# Fitting a minibinder to a CpXC domain-containing protein

The surface this binder covers combines an exposed β-strand edge, a neighbouring patch of aromatic and aliphatic side chains, and a few charged residues. It belongs to a CpXC domain-containing protein from Actinomycetes.

Target sequence: MSVGGEAGGRFRDPRIHVWQLTHTVLVRCPACGGCALVLRDLDAADRVPELSSALSGRRRLRCRACGFGKDEFFSEFLFGGPVDPFFRLPLWLQAGCRGHVLWAYNVQHLDLLESWVAARLRERRAVPGSLSMLARLPAWVTSAKNRDDVLRAIHRMRASLPRS

Starting binder, 86 residues: GDEYTVYVSKPRQFTFITRSADFALELSMYLNALVDTDDPEEAEELEEEIEELIEAYEEATGEEIILREGPGEPQPKIRIIRKPVP

A model of the two together, with the target as the first chain:
């Protein structure tokens, strides 16, 4: 699948929907407050279509800092941050910005936000009715007047990632 | 299979039930945009697209989609409840 990028001097929306960004979610560990992962468990018998994998209920919480772990099967999903859709834990990647909360599920999500916000030229017209994650960003995130504040918030979130 | 109950809320709430995970996700995205928009022209376009999406899905699958609207919760969220069908 193509990832969005510059083509002819314009950044194109790669048309990734927000629920496609939940295969791995970074959260605050409920045991230690460090960075933990919420991971999708794929059943070997399942053929996972791209859309339905967001509603695969088996998830694993694994903390990289303290080793806390928990496996759970979910039948209820809550999309839209600033908590993860599964364990409902606070997202690791969140920051205050201009009286709002900027958040991301994971590094891929954060990378898309940064690329879109930083772009001097964007796709000339969003397709009417486009429902991609980038197409539905609130105006305060995408406004040129807020670009520097939003980028600083994104950089703070990126700086908070544990070193490998 | 499974049955999905989907809630999409802001000041307005939409609810529907479907047997398709893909449709649950797709329609919820349209409804979320509809409850979120302040632009009446965008709202009208979304309503038309929602009607077309539902009609196409019903024609393709034979499933009837009943979309209910009511008073909503204060924050925009998509909640999907997956329930095995006996």
């Amino acid at each position: 699948m193509s990832v969005g990028g510059e083509a002819g001097g314009r950044f194109r929306d790669p048309r990734i929907h927000v629920w496609q960004l939940t295969h791995t979610v970074l959260v605050r560990c409920p045991a230690c407050g460090g960075c933990a992962l919420v991971l999708r468990d794929l059943d070997a018998a399942d053929r996972v279509p791209e859309l339905s994998s967001a509603l695969s209920g088996r998830r694993r919480l694994r903390c990289r800092a303290c080793g806390f772990g928990k496996d759970e099967f979910f039948s209820e999903f809550l999309f839209g941050g600033p908590v993860d859709p599964f364990f409902r834990l606070p997202l690791w990647l969140q920051a205050g910005c201009r009286g709002h909360v900027l958040w991301a599920y994971n590094v891929q999500h954060l990378d898309l936000l940064e690329s879109w916000v930083a772009a001097r030229l964007r796709e000339r017209r969003a397709v009417p009715g486009s429902l991609s994650m980038l197409a539905r960003l609130p105006a305060w995130v995408t406004s040129a007047k807020n670009r520097d504040d939003v980028l600083r918030a994104i950089h703070r979130m990126r700086a908070s990632l544990p070193r490998s | 299979g499974d049955e999905y109950t989907v809630y999409v809320s802001k000041p307005r709430q939409f609810t529907f039930i479907t047997r398709s995970a893909d449709f649950a996700l797709e329609l919820s995205m349209y409804l979320n945009a509809l409850v979120d928009t302040d632009d009446p022209e965008e709202a009208e376009e979304l309503e038309e697209e929602i009607e077309e999406l539902i009609e196409a899905y019903e024609e393709a699958t034979g499933e009837e989609i009943i979309l209910r609207e009511g008073p909503g919760e204060p924050q925009p969220k998509i909640r999907i409840i997956r329930k095995p069908v006996p």

The binder's fourth strand pairs with the target's edge, from Ser75 to Phe79. Its first helix lies against target Trp19, Leu55 and Leu131, and its second reaches target Arg136. All structures and binding effects here are a model's plausible estimates, not measurements. Each round modifies the current lead, initially the starting design.

Round 1. Y4R, A33L and R82G make predicted binding much weaker. In the lead, binder Tyr4 rests on target Leu55 and Ala33 on target Arg136, while binder Arg82 hydrogen-bonds to the target backbone at Leu55 and Ser75. The variant cannot be placed reliably. Glycine may loosen the pairing strand, and arginine may be a poor partner for leucine.

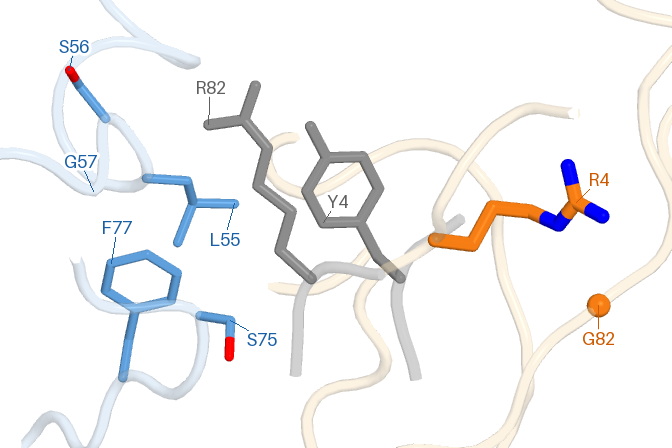
R82G and Y4R, overlaid on the lead's pose near target Leu55 and Ser75, with old side chains gray, new ones orange and target residues blue. Here and below, any dashes link polar atoms that lie close in one sampled model; only those that persist from model to model count as bonds in the text.

Round 2. With A21G, Y30K and E49Q, predicted affinity decreases. Binder Ala21 sits against target Ser52, which glycine only grazes. Position 30 keeps its contact with target Leu131, and position 49 stays peripheral. Glycine's lost packing and low helix propensity could both contribute.

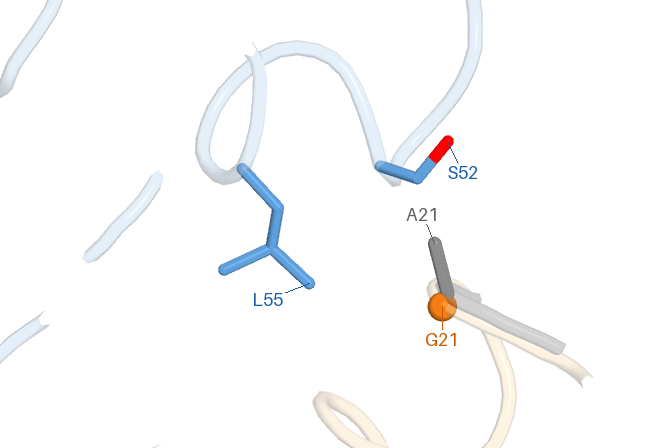
A21G beside target Ser52 and Leu55.

Round 3. A21R, K77R and I78Y are predicted to be strongly deleterious. The original residues touch target Ser52, Leu78 and Phe79, respectively. All three replacements are larger, so crowding is plausible, but the modelled complex is too uncertain to show it.

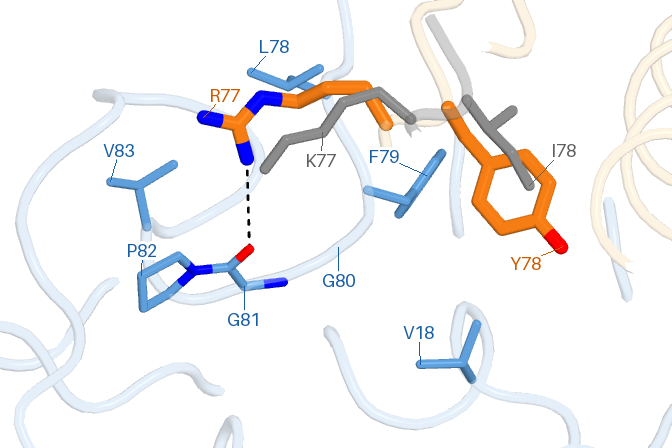
I78Y and K77R near target Val18, Leu78 and Phe79.

Round 4. The variant with A21E, E42D and K77Q is predicted to bind more weakly. Binder Glu42 forms a salt bridge with target Arg136 that the shorter aspartate may struggle to keep. Contacts with target Ser52 and Leu78 are also at stake, though no dependable pose emerges.

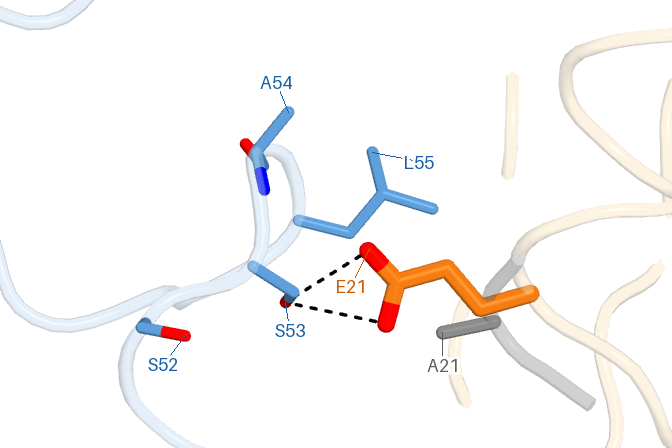
A21E alongside target Ser52 through Leu55.

Round 5. L25F, M29I and E42N lower predicted affinity. Binder Phe25 keeps leucine's partners and adds target Ala54 and Phe79, while Ile29 stays on target Trp19 and trades His17 for Leu131 and Arg136. However, binder Asn42 loses the salt bridge, and Asp22 loses its hydrogen bond to target Ser52. The wider packing apparently does not compensate.

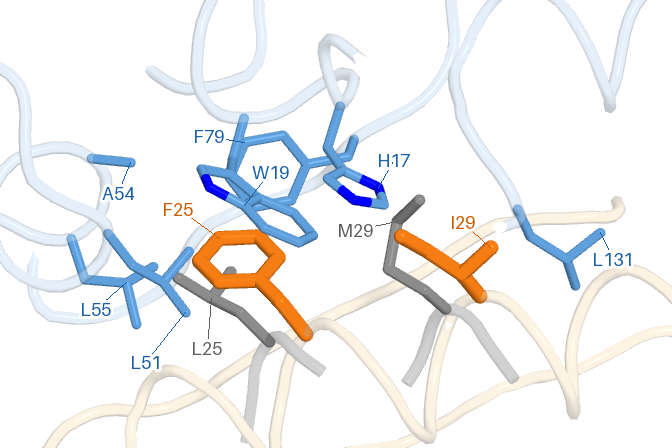
L25F and M29I among target Trp19, Leu55, Phe79 and Leu131.

Round 6. After E49H, I78R and R82H, predicted binding is far weaker. Binder Ile78 and Arg82 hold the two ends of the strand pairing, at target Phe79 and Ser75. The new contacts are uncertain, but placing a charge where isoleucine meets an aromatic ring may be costly.

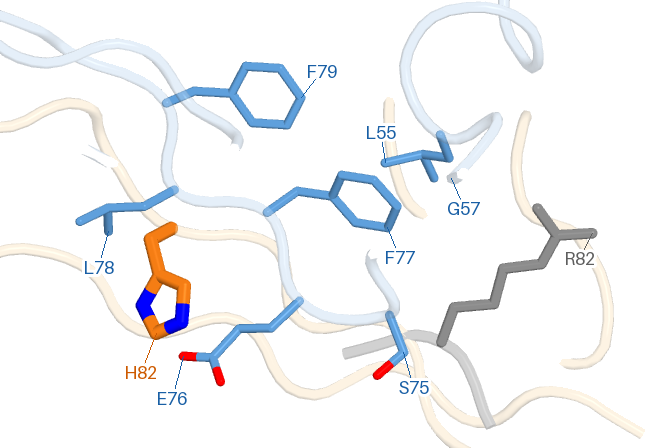
R82H, superimposed on the lead's pose near target Leu55, Ser75 and Phe77.

Round 7. Combining M29L, Y30W and I80W sharply decreases predicted affinity. In the lead, Met29 lies on target His17 and Trp19, Tyr30 on target Leu131, and Ile80 on target Leu55. The variant finds no convincing placement, perhaps because two tryptophans are more than this surface can accommodate.

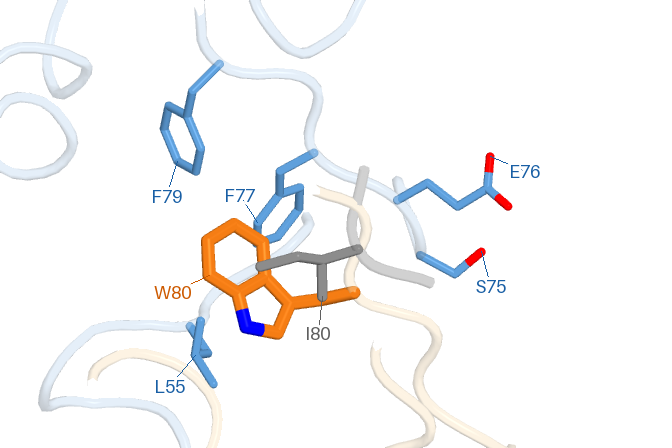
I80W with target Leu55, Phe77 and Phe79.

Round 8. Y4R, E42Y and K77R give a design predicted to bind much more weakly. Tyrosine cannot reproduce binder Glu42's salt bridge to target Arg136, and the ring covering target Leu55 is again removed. Either could matter, but there is no reliable pose to inspect.

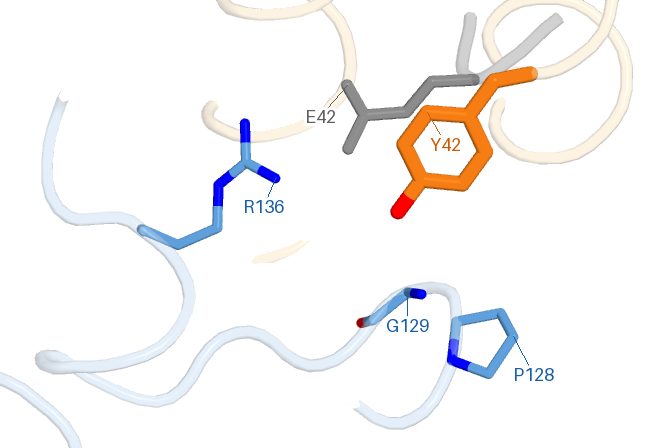
E42Y, laid onto the lead's pose beside target Pro128, Gly129 and Arg136.

Round 9. M29Y, I80F and I81S are predicted to be deleterious. Binder Ile80 and Ile81 contact target Leu55 and Glu76, and their β-branched side chains suit a strand. Replacing both may weaken it, although with the pose unresolved, the tyrosine introduced near target Trp19 remains a suspect too.

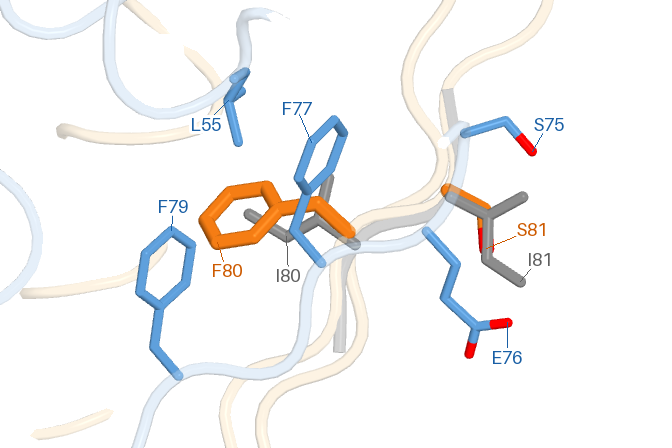
I80F and I81S near target Leu55, Glu76 and Phe77.

Round 10. Predicted affinity falls steeply with L25A, M29D and K77Y. Binder Leu25 and Met29 both cover target Trp19 in the lead. Shrinking one and charging the other probably undermines this hydrophobic contact, though the variant's position is uncertain.

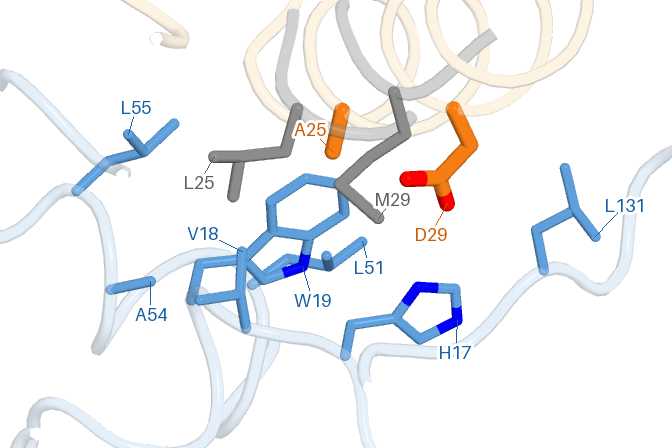
L25A and M29D facing target His17, Trp19, Leu51 and Leu55.

Round 11. D36Y, K77L and R82Y weaken predicted binding. Binder Tyr82 still pairs with target Ser75 but lacks arginine's hydrogen bond to the target Leu55 backbone, a plausible cost. Binder Leu77 leaves target Leu78 and only brushes Phe79 and Gly80, while binder Tyr36 has no lasting partner. Binder Ile80 gains packing against target Phe77, evidently too little to compensate.

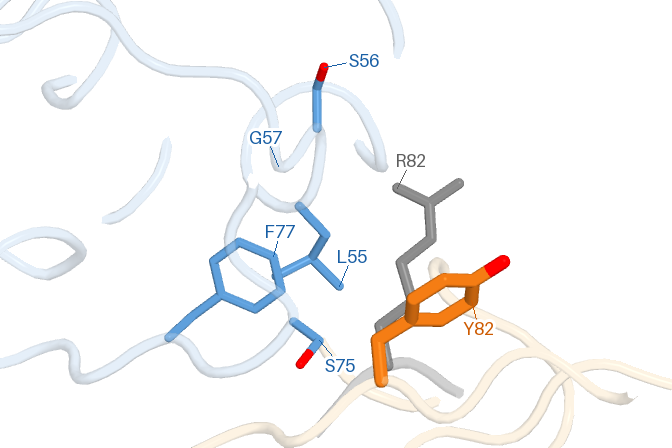
R82Y next to target Leu55, Ser75 and Phe77.

Round 12. With D2Y, K77G and K83E, predicted binding is much stronger. The contacts do not explain why. Binder positions 2 and 83 have no stable target contact before or after, and Gly77 exchanges packing on target Leu78 for a faint touch on Phe79. Binder Asp22's hydrogen bond and Ala33's packing also disappear. Glycine might relax the loop entering the strand, or removing two lysines might suit this arginine-rich target. All three substitutions carry forward into the current lead.

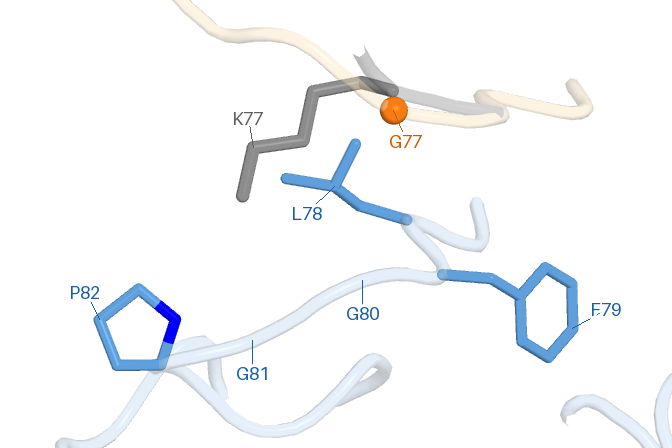
K77G beside target Leu78, Phe79 and Gly80.

Round 13. P11G, M29F and Y30R increase predicted affinity. Binder Met29 touches target His17, Trp19 and Leu131 in the lead, whereas phenylalanine meets Val18, Trp19 and Phe79. Binder Glu26 also settles against target Trp19, Arg30 retains target Leu131, and Gly11 makes no steady contact. The new aromatic cluster is a likely contributor, although it is not tested alone. This variant becomes the current lead.

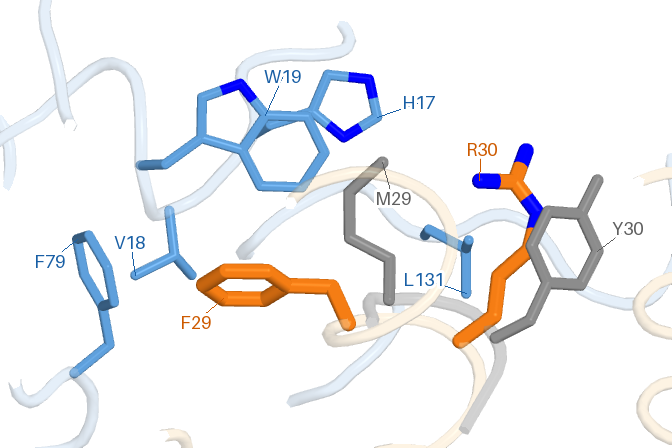
M29F and Y30R with target Val18, Trp19, Phe79 and Leu131.

Round 14. The design carrying R19N, S20R and F29I is predicted to bind more weakly. Binder positions 19 and 20 stay off the interface. Ile29 touches target Trp19 and Leu131 but gives up Val18 and Phe79, supporting a role for the ring. Binder Leu25, Ile80 and Arg82 each lose a contact too, and binder Arg79 comes close to the like-charged target Arg88.

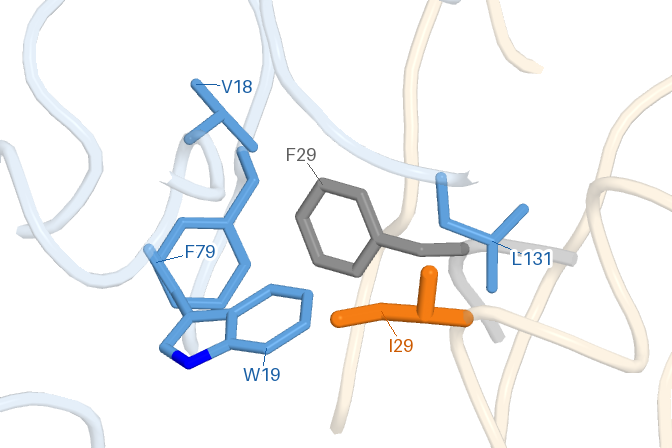
F29I among target Val18, Trp19, Phe79 and Leu131.

Round 15. Q75F, G77I and I78Y leave predicted binding far weaker. Binder position 75 loses its packing on target Leu78, and position 77 its light touch on target Phe79. Binder Tyr78 keeps both backbone pairing and packing with Phe79, but binder Leu25 and Phe29 lose that ring, suggesting that tyrosine displaces them. Binder Arg82's hydrogen bond to target Phe74 also goes.

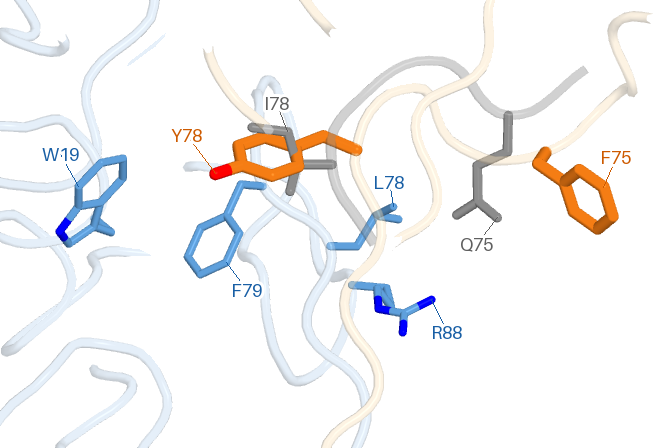
I78Y and Q75F near target Trp19, Leu78, Phe79 and Arg88.

Round 16. D22P, R30M and I80P are predicted to be highly deleterious. Binder Ile80 pairs with the backbone of target Phe77, and proline has no amide hydrogen to donate. A second proline may disturb the first helix. Both explanations are inferences, since the variant has no trustworthy pose.

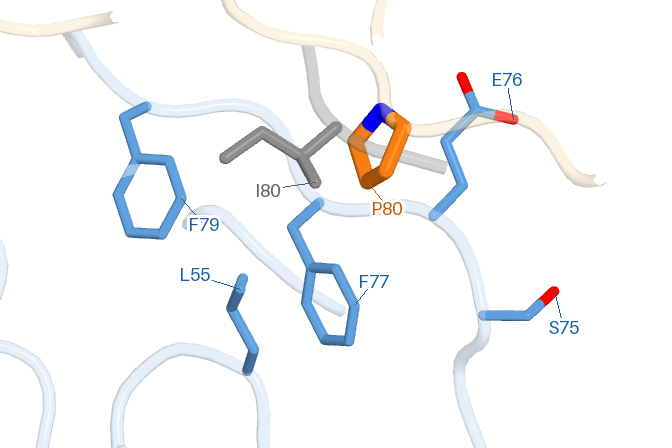
I80P, overlaid on the lead's pose near target Leu55, Phe77 and Phe79.

The best design overall comes from round 13. It carries D2Y, P11G, M29F, Y30R, K77G and K83E, has a confidently modelled interface, and is predicted to bind much more tightly than the start.

Final sequence: GYEYTVYVSKGRQFTFITRSADFALELSFRLNALVDTDDPEEAEELEEEIEELIEAYEEATGEEIILREGPGEPQPGIRIIREPVP

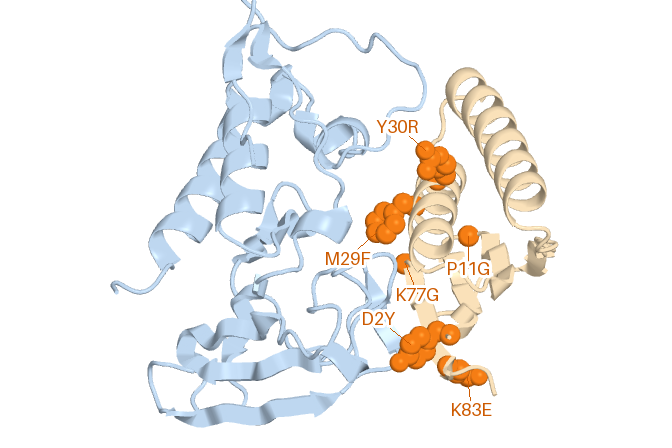
The final complex, with the target pale blue, the binder pale orange and side chains that differ from the start as orange spheres.

What does this target want from a binder? The predictions favor an intact pairing strand, with binder Ile78, Ile80 and Arg82 bonded to the backbone of target Phe79, Phe77 and Ser75. The isoleucines supply compact hydrophobic packing, and Arg82 adds hydrogen bonds to the target backbone at Leu55 and Phe74. On the binder's first helix, they favor leucine at 25 and phenylalanine at 29, both against target Trp19 and Phe79, with binder Tyr4 helping to cover target Leu55. Complementary charges complete the interface: binder Glu42 with target Arg125 and Arg136, and binder Arg79 with target Glu76.

Designs fare worse in the predictions when they put proline, glycine or aromatic rings into the pairing strand, bring charge onto the hydrophobic contacts at binder positions 4, 29 or 78, or replace Glu42. Because substitutions always come in groups, these preferences are inferred. Binder Tyr2, Gly77 and Glu83 are worth keeping together, since they bring the largest predicted gain while hardly contacting the target.